Designing a nanobody against an Acinetobacter NTF2 fold immunity protein

The surface covered by this nanobody was made mostly of beta strands, with hydrophobic side chains lying among charged and polar ones, and loops and a little helix at the margins. It belongs to an NTF2 fold immunity protein domain-containing protein from Acinetobacter shaoyimingii, and the sequence used may be just one domain.

Target sequence: MTYSLEQSHDTWMNAYYLGKIDILKKYEHPHLKVLFRDSGIIETQLDRYERIRHAIQNGVWKPKKYDIDIEEFEYNEQNTRCKISMKSANGRLILEELWTFEASWKILALNV

Starting nanobody: QVQLQESGGGLVQAGGSLRLSCAASGYTSGIDFVGWYRQAPGKEREFVAAILGGDIIYYADSVKGRFTISRDNAKNTVYLQMNSLKPEDTAVYYCAANTTTSSSDLYWGQGTQVTVSS

Predicted complex (target, then binder):
């Protein structure tokens, strides 16, 4: 079954919050890059899973829960990529995601 | 294997402009992350701007509205257009890229000096 982008996004976010790496792998592109905008550090998919796994094992996995009020979807012409911009109520950008569709929707880039 | 070559640095007066280029070679798939970083003498290297997945562009707060990152895929080149330059922008500017799934390590260029006189 192929989920919509919104279903994929919701499932992915819940998996991240709960630290469910096996589910994250289904929605994250192997070439995913995460930019931590305060530090400029980038993280690949593999290092991301090791960080999450380590935190879960030590009982310290406490991912930041964002207070998102506005989600803006910007699709390319072919509807095979979508940039999701998530903002606070006053329009401040909180994070951005780039999703790509091949056989299913997978996140390819995340700016936190 | 990936090689990055910066160019376009130099000496410019405050308020001036420069365009940096980063030519990429030695890769066989798309570069999923490319960014610009800078390091001033005695300071840690800091993030300036990046393109993620070819579509998400992000800037450090200190350069927003003054710097523009762009990519020319036909030339395998990333640009940093720097306008309204200030003396505090003086630094060695580095192009960096990540093309792997197994490591968060960046491939780095050699750097190009930007000096902004008051």
């Amino acid at each position: 079954m192929t989920y919509s982008l919104e279903q994929s996004h919701d499932t992915w976010m819940n998996a991240y919050y709960l630290g469910k790496i096996d589910i994250l792998k289904k929605y994250e592109h192997p070439h995913l890059k995460v930019l931590f905008r305060d530090s400029g550090i980038i993280e690949t998919q593999l290092d991301r899973y090791e960080r999450i796994r380590h935190a879960i094992q030590n009982g310290v996995w406490k991912p930041k829960k964002y207070d998102i009020d506005i989600e803006e979807f910007e699709y390319n012409e072919q509807n095979t990529r979508c940039k999701i911009s998530m903002k606070s109520a006053n329009g401040r950008l909180i994070l951005e995601e780039l999703w790509t569709f091949e056989a299913s929707w997978k996140i390819l880039a995340l700016n936190v | 294997q990936v090689q990055l070559q910066e160019s376009g640095g130099g000496l410019v007066q405050a308020g001036g402009s420069l365009r940096l280029s980063c030519a990429a070679s030695g890769y066989t798939s798309g570069i999923d992350f490319v960014g610009w970083y800078r390091q001033a003498p005695g300071k840690e290297r800091e993030f300036v701007a990046a393109i993620l997945g070819g579509d998400i562009i992000y800037y450090a707060d200190s350069v927003k509205g003054r710097f523009t990152i762009s990519r020319d895929n036909a030339k395998n080149t990333v640009y940093l257009q720097m306008n309204s330059l200030k003396p505090e922008d003086t630094a060695v500017y580095y192009c960096a890229a990540n093309t792997t799934t197994s490591s968060s390590d960046l491939y780095w260029g050699q750097g190009t000096q930007v000096t902004v006189s008051s």

All structures and binding effects described here came from computation, and none was measured in an experiment. Numbering runs sequentially along each chain, without an antibody scheme.

At the start, the nanobody's CDR1 and CDR3 loops gathered around target H31, K33 and I42, with CDR3 also reaching T44 and D47. CDR2 lay against target L35, R81, L98 and A109, while the framework touched target G40. Each round made replacements in the baseline, the best design so far, and was judged against it.

Round 1 combined D32F in CDR1 with L106Q in CDR3, and the result was a much poorer predicted binder. Binder D32 had formed a salt bridge with target K33 and a hydrogen bond with H31, while binder L106 rested on target I42. Phenylalanine removed the charge and glutamine put a polar group beside a hydrophobic partner. Either could have been responsible, and the variant had no reliable pose to inspect.

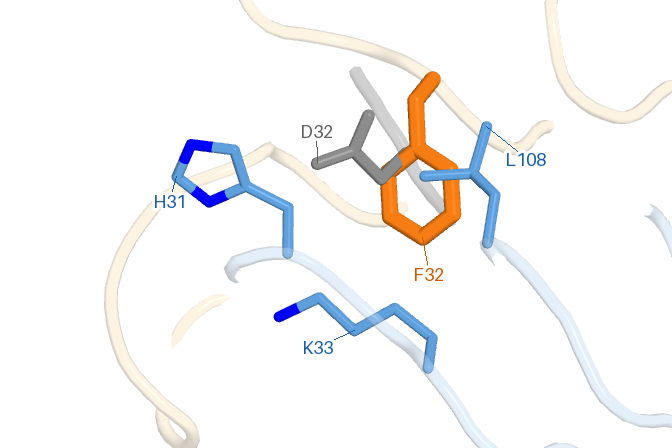
D32F beside target H31, K33 and L108, with the old side chain in gray, the new one in orange and target residues in blue. In every panel, a dashed line is a polar contact in that particular model; the text goes by what most predictions agree on, which may be fewer bonds.

Round 2 paired L52F in CDR2 with S104P in CDR3 and gave a large predicted loss. Binder L52 had sat against target L35 and A109, and binder S104 had hydrogen bonded to target T44 and D47. A ring needs more room than leucine, and proline has neither a hydroxyl nor a backbone NH to donate. The model could not place this variant with confidence, and the two effects could not be separated.

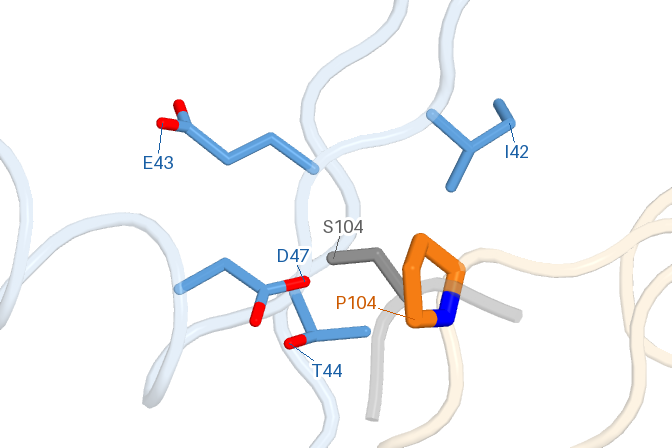
S104P beside target I42, E43, T44 and D47.

In round 3, L52G alone made predicted binding much weaker. No dependable pose emerged, but glycine leaves no side chain to cover target L35 and A109, and it may also have loosened CDR2.

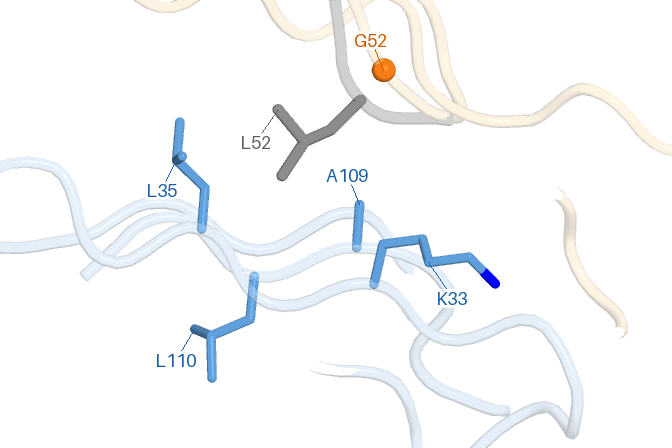
L52G, laid onto the earlier design's pose, with target K33, L35, A109 and L110.

S104D, in round 4, was expected to hurt badly. Its binding position was unresolved, but it traded a hydroxyl that bonded to target T44 and D47 for a carboxylate. A negative charge so near target D47 would probably be repelled.

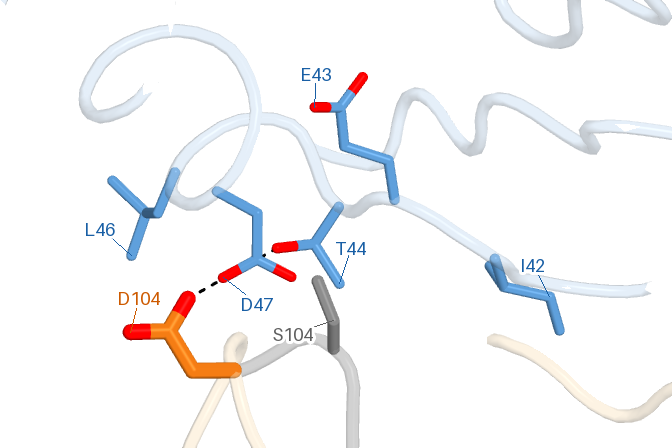
S104D with target I42, E43, T44, L46 and D47.

Round 5 tried N98Q in CDR3, a predicted loss. The asparagine had hydrogen bonded to target K33 and lain against K33 and I42. Glutamine, one carbon longer, only grazed those residues and target T44. Binder D32 also let go of target H31, and the backbone of binder T100 lost its bond to target K33, suggesting that the extra length disturbed the neighbors.

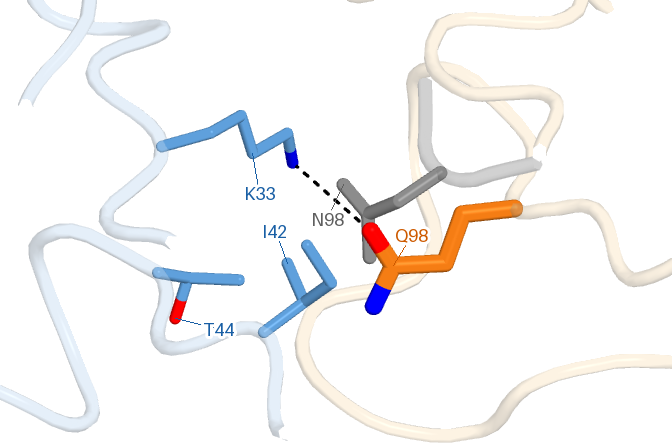
N98Q near target K33, I42 and T44.

Round 6 brought T100I and T101Y into CDR3, and predicted binding was stronger. Binder I100 now leaned on target H31, a contact previously made by T101, while Y101 had no lasting contact with the target. The backbone hydrogen bond to target K33 passed from binder position 100 to T99. Binder L52 traded target L35 for K33, binder I56 gained target N111, and binder D32 left target H31. The loop may have settled into a better fit, though neither replacement could be credited alone. Both entered the baseline.

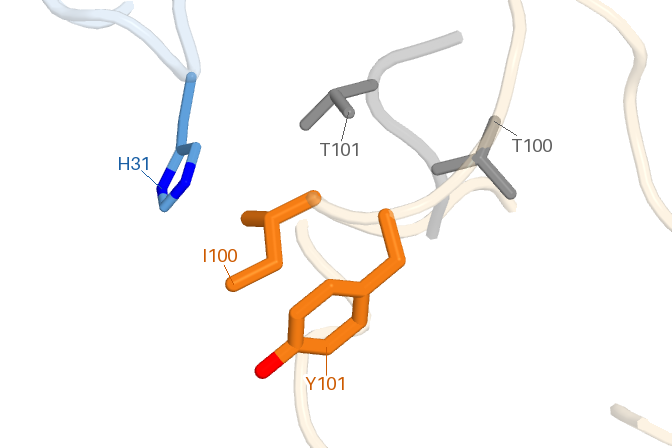
T100I and T101Y near target H31, with the old binder laid onto the new pose.

With D32N and N98Q in round 7, the design was expected to be a much weaker binder. Neutral N32 gave up the salt bridge to target K33 and bonded to the backbone of H31. Q98 kept the asparagine's contacts, but binder S104 lost its bond to the backbone of target T44, and binder L106 left target I42. The missing charge was a plausible cost, but it was not tested separately.

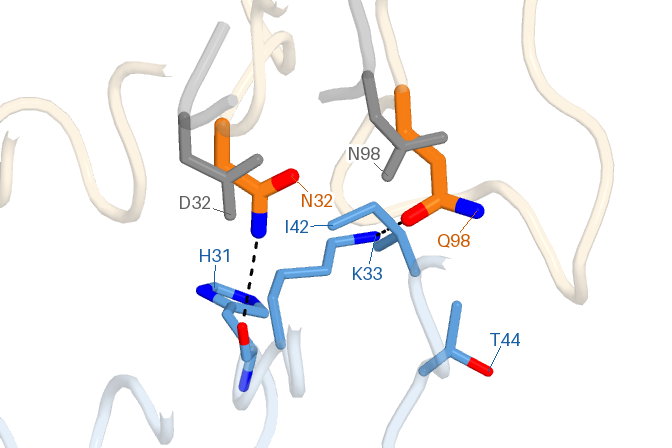
D32N and N98Q with target H31, K33, I42 and T44.

Round 8 applied N98Q by itself to this baseline and produced a large predicted loss. Glutamine still bonded to target K33 but no longer touched I42. In CDR2, binder Y58 picked up target L35, while D55 lost target L98 and I56 lost target E96 and E97. The longer side chain seemed to change how the whole nanobody sat.

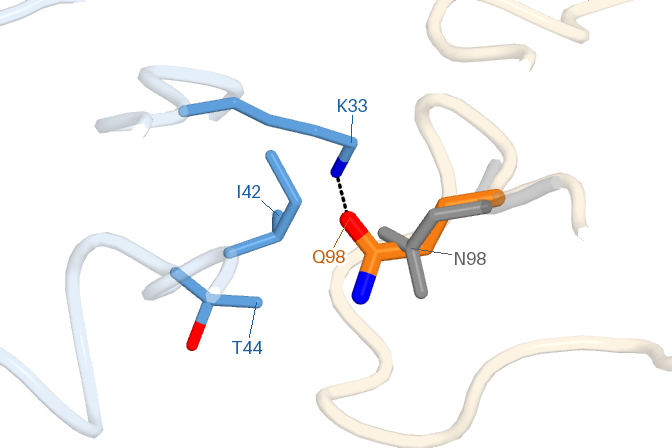
N98Q beside target K33, I42 and T44.

N98Q with I100T, in round 9, made a far poorer predicted binder. Threonine offered less hydrophobic surface to target H31 than isoleucine had. With no trustworthy pose, and N98Q already costly alone, its own effect remained unclear.

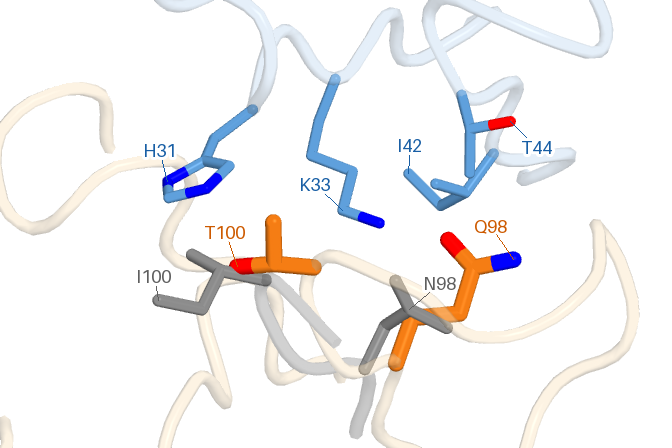
N98Q and I100T with target H31, K33, I42 and T44.

In round 10, N98Q and I100E together were expected to hurt greatly. Binder E100 stayed against target H31 and added a hydrogen bond to it. Q98, however, lost both its bond to target K33 and its contact with I42, and CDR2 changed as in round 8. The new bond to the histidine did not rescue the pair.

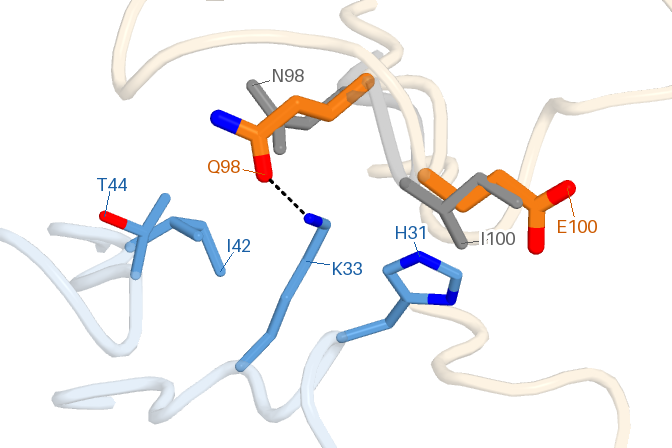
N98Q and I100E with target H31, K33, I42 and T44.

Round 11 made G53S in CDR2, and predicted binding fell sharply. The glycine had only brushed target R81 and L98, and the variant could not be reliably placed, so contacts did not explain the result. The loop may have needed a backbone shape that glycine adopts more easily.

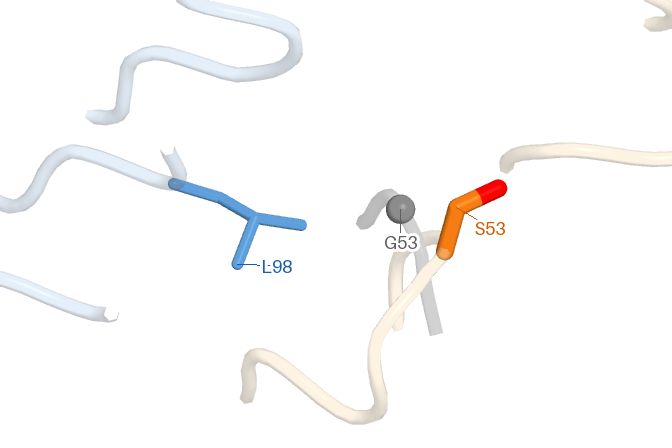
G53S, laid onto the earlier design's pose, near target L98.

D55L in CDR2, tried in round 12, was a large predicted loss. The aspartate had formed a salt bridge with target R81, bonded through its backbone to K83 and touched L98. Leucine might suit target L98, but it cannot pair with arginine. The pose was uncertain, leaving the lost charge as a likely explanation.

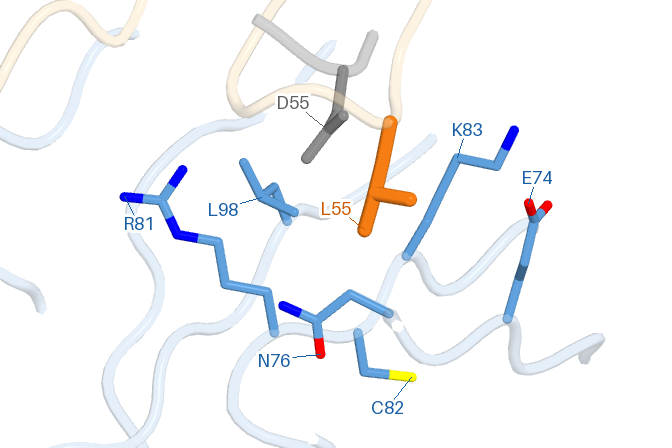
D55L with target E74, N76, R81, C82, K83 and L98.

Round 13 joined Y58F in CDR2 with I100T, giving a much poorer predicted binder. Binder Y58 had hydrogen bonded to target R37 and rested on R37, L93 and N111. Lacking the hydroxyl, F58 lay against target E96, A109 and N111 in a shifted pose, and binder T100 had no steady partner. Contacts with target G40, A109 and L98 from binder F47, L52 and D55, respectively, also went. The hydroxyl may have helped hold the nanobody in place, though I100T could have contributed.

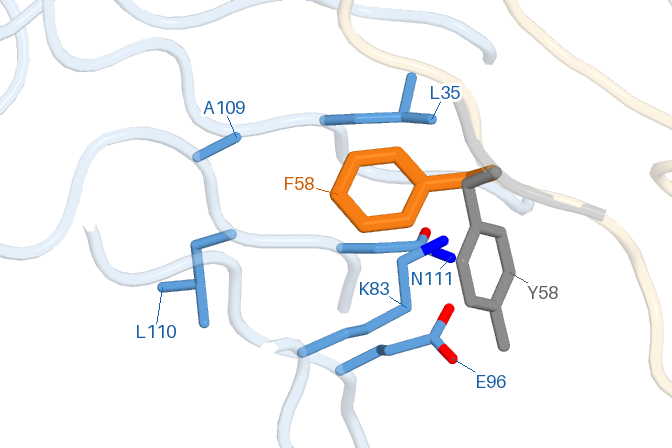
Y58F with target L35, K83, E96, A109, L110 and N111, with the old binder laid onto the new pose.

For L106W in round 14, predicted binding was far weaker. Leucine had lain against target I42. Tryptophan is also hydrophobic but much bulkier, so crowding was a reasonable guess, although there was no credible pose to check.

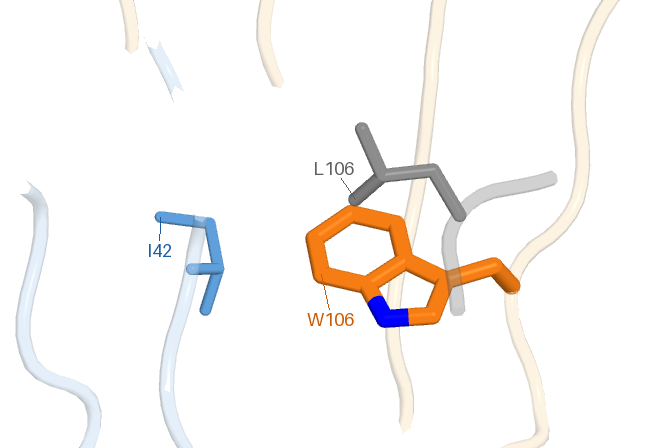
L106W beside target I42.

Round 15 combined Y58F with N98Q and was expected to yield a much weaker binder. The pose shifted, with F58 again leaving target R37 for E96 and A109. Q98 held target K33 but lost I42, and binder D55 and I56 shed the same contacts as in round 8. The repeated move of F58 supported an anchoring role for the hydroxyl, but N98Q alone could account for the loss.

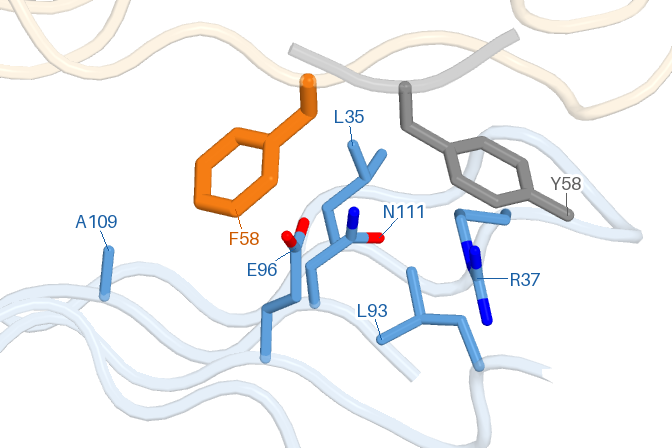
Y58F with target L35, R37, L93, E96, A109 and N111.

In round 16, D55E gave a predicted gain. Glutamate kept the salt bridge to target R81 and the contact with L98, although the backbone bond to K83 disappeared and binder Y58 left target N111. The contacts alone did not explain the improvement, but the longer side chain may have reached the arginine more comfortably. Taken with D55L, this suggested that negative charge mattered here. The replacement was kept.

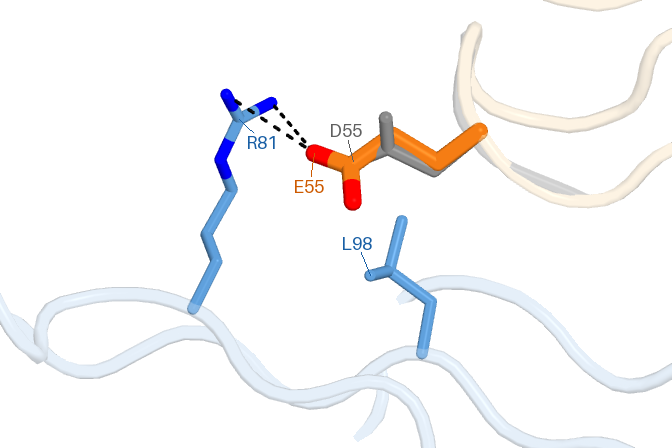
D55E with target R81 and L98.

The best design overall carried D55E, T100I and T101Y. It had a confidently modelled interface and was a far better predicted binder than the starting nanobody.

Final nanobody: QVQLQESGGGLVQAGGSLRLSCAASGYTSGIDFVGWYRQAPGKEREFVAAILGGEIIYYADSVKGRFTISRDNAKNTVYLQMNSLKPEDTAVYYCAANTIYSSSDLYWGQGTQVTVSS

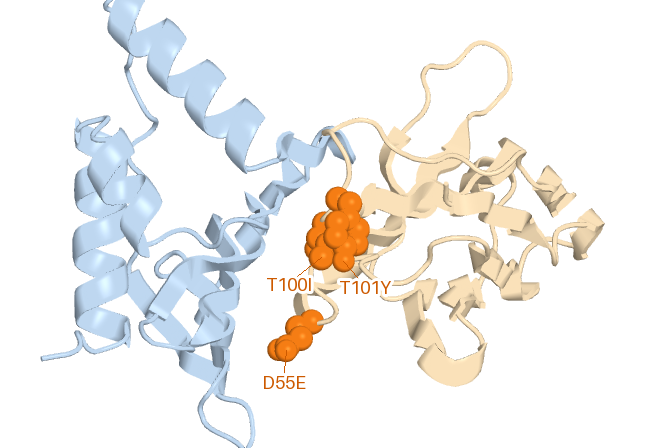
The whole final complex, with the target in pale blue, the binder in pale orange and the side chains that differ from the start as orange spheres.

For this target, the predictions favored an acidic side chain at binder position 55 facing target R81, with glutamate ahead of aspartate. Around target K33 they favored the short amide of binder N98, supported by D32 and the T99 backbone. Target T44 and D47 suited the small, neutral hydroxyl of binder S104. Leucines at binder positions 52 and 106 covered target A109 and I42, and binder F33, Y37, F47 and I56 supplied further contacts that were never varied. The pair I100 and Y101 was favored near target H31, as was keeping binder Y58 beside target R37, though the evidence for both came from combined replacements.

The predictions argued against lengthening binder N98, placing an acid beside target D47, putting leucine opposite target R81, stripping the side chain from binder L52, adding one to G53, or enlarging L106 to tryptophan.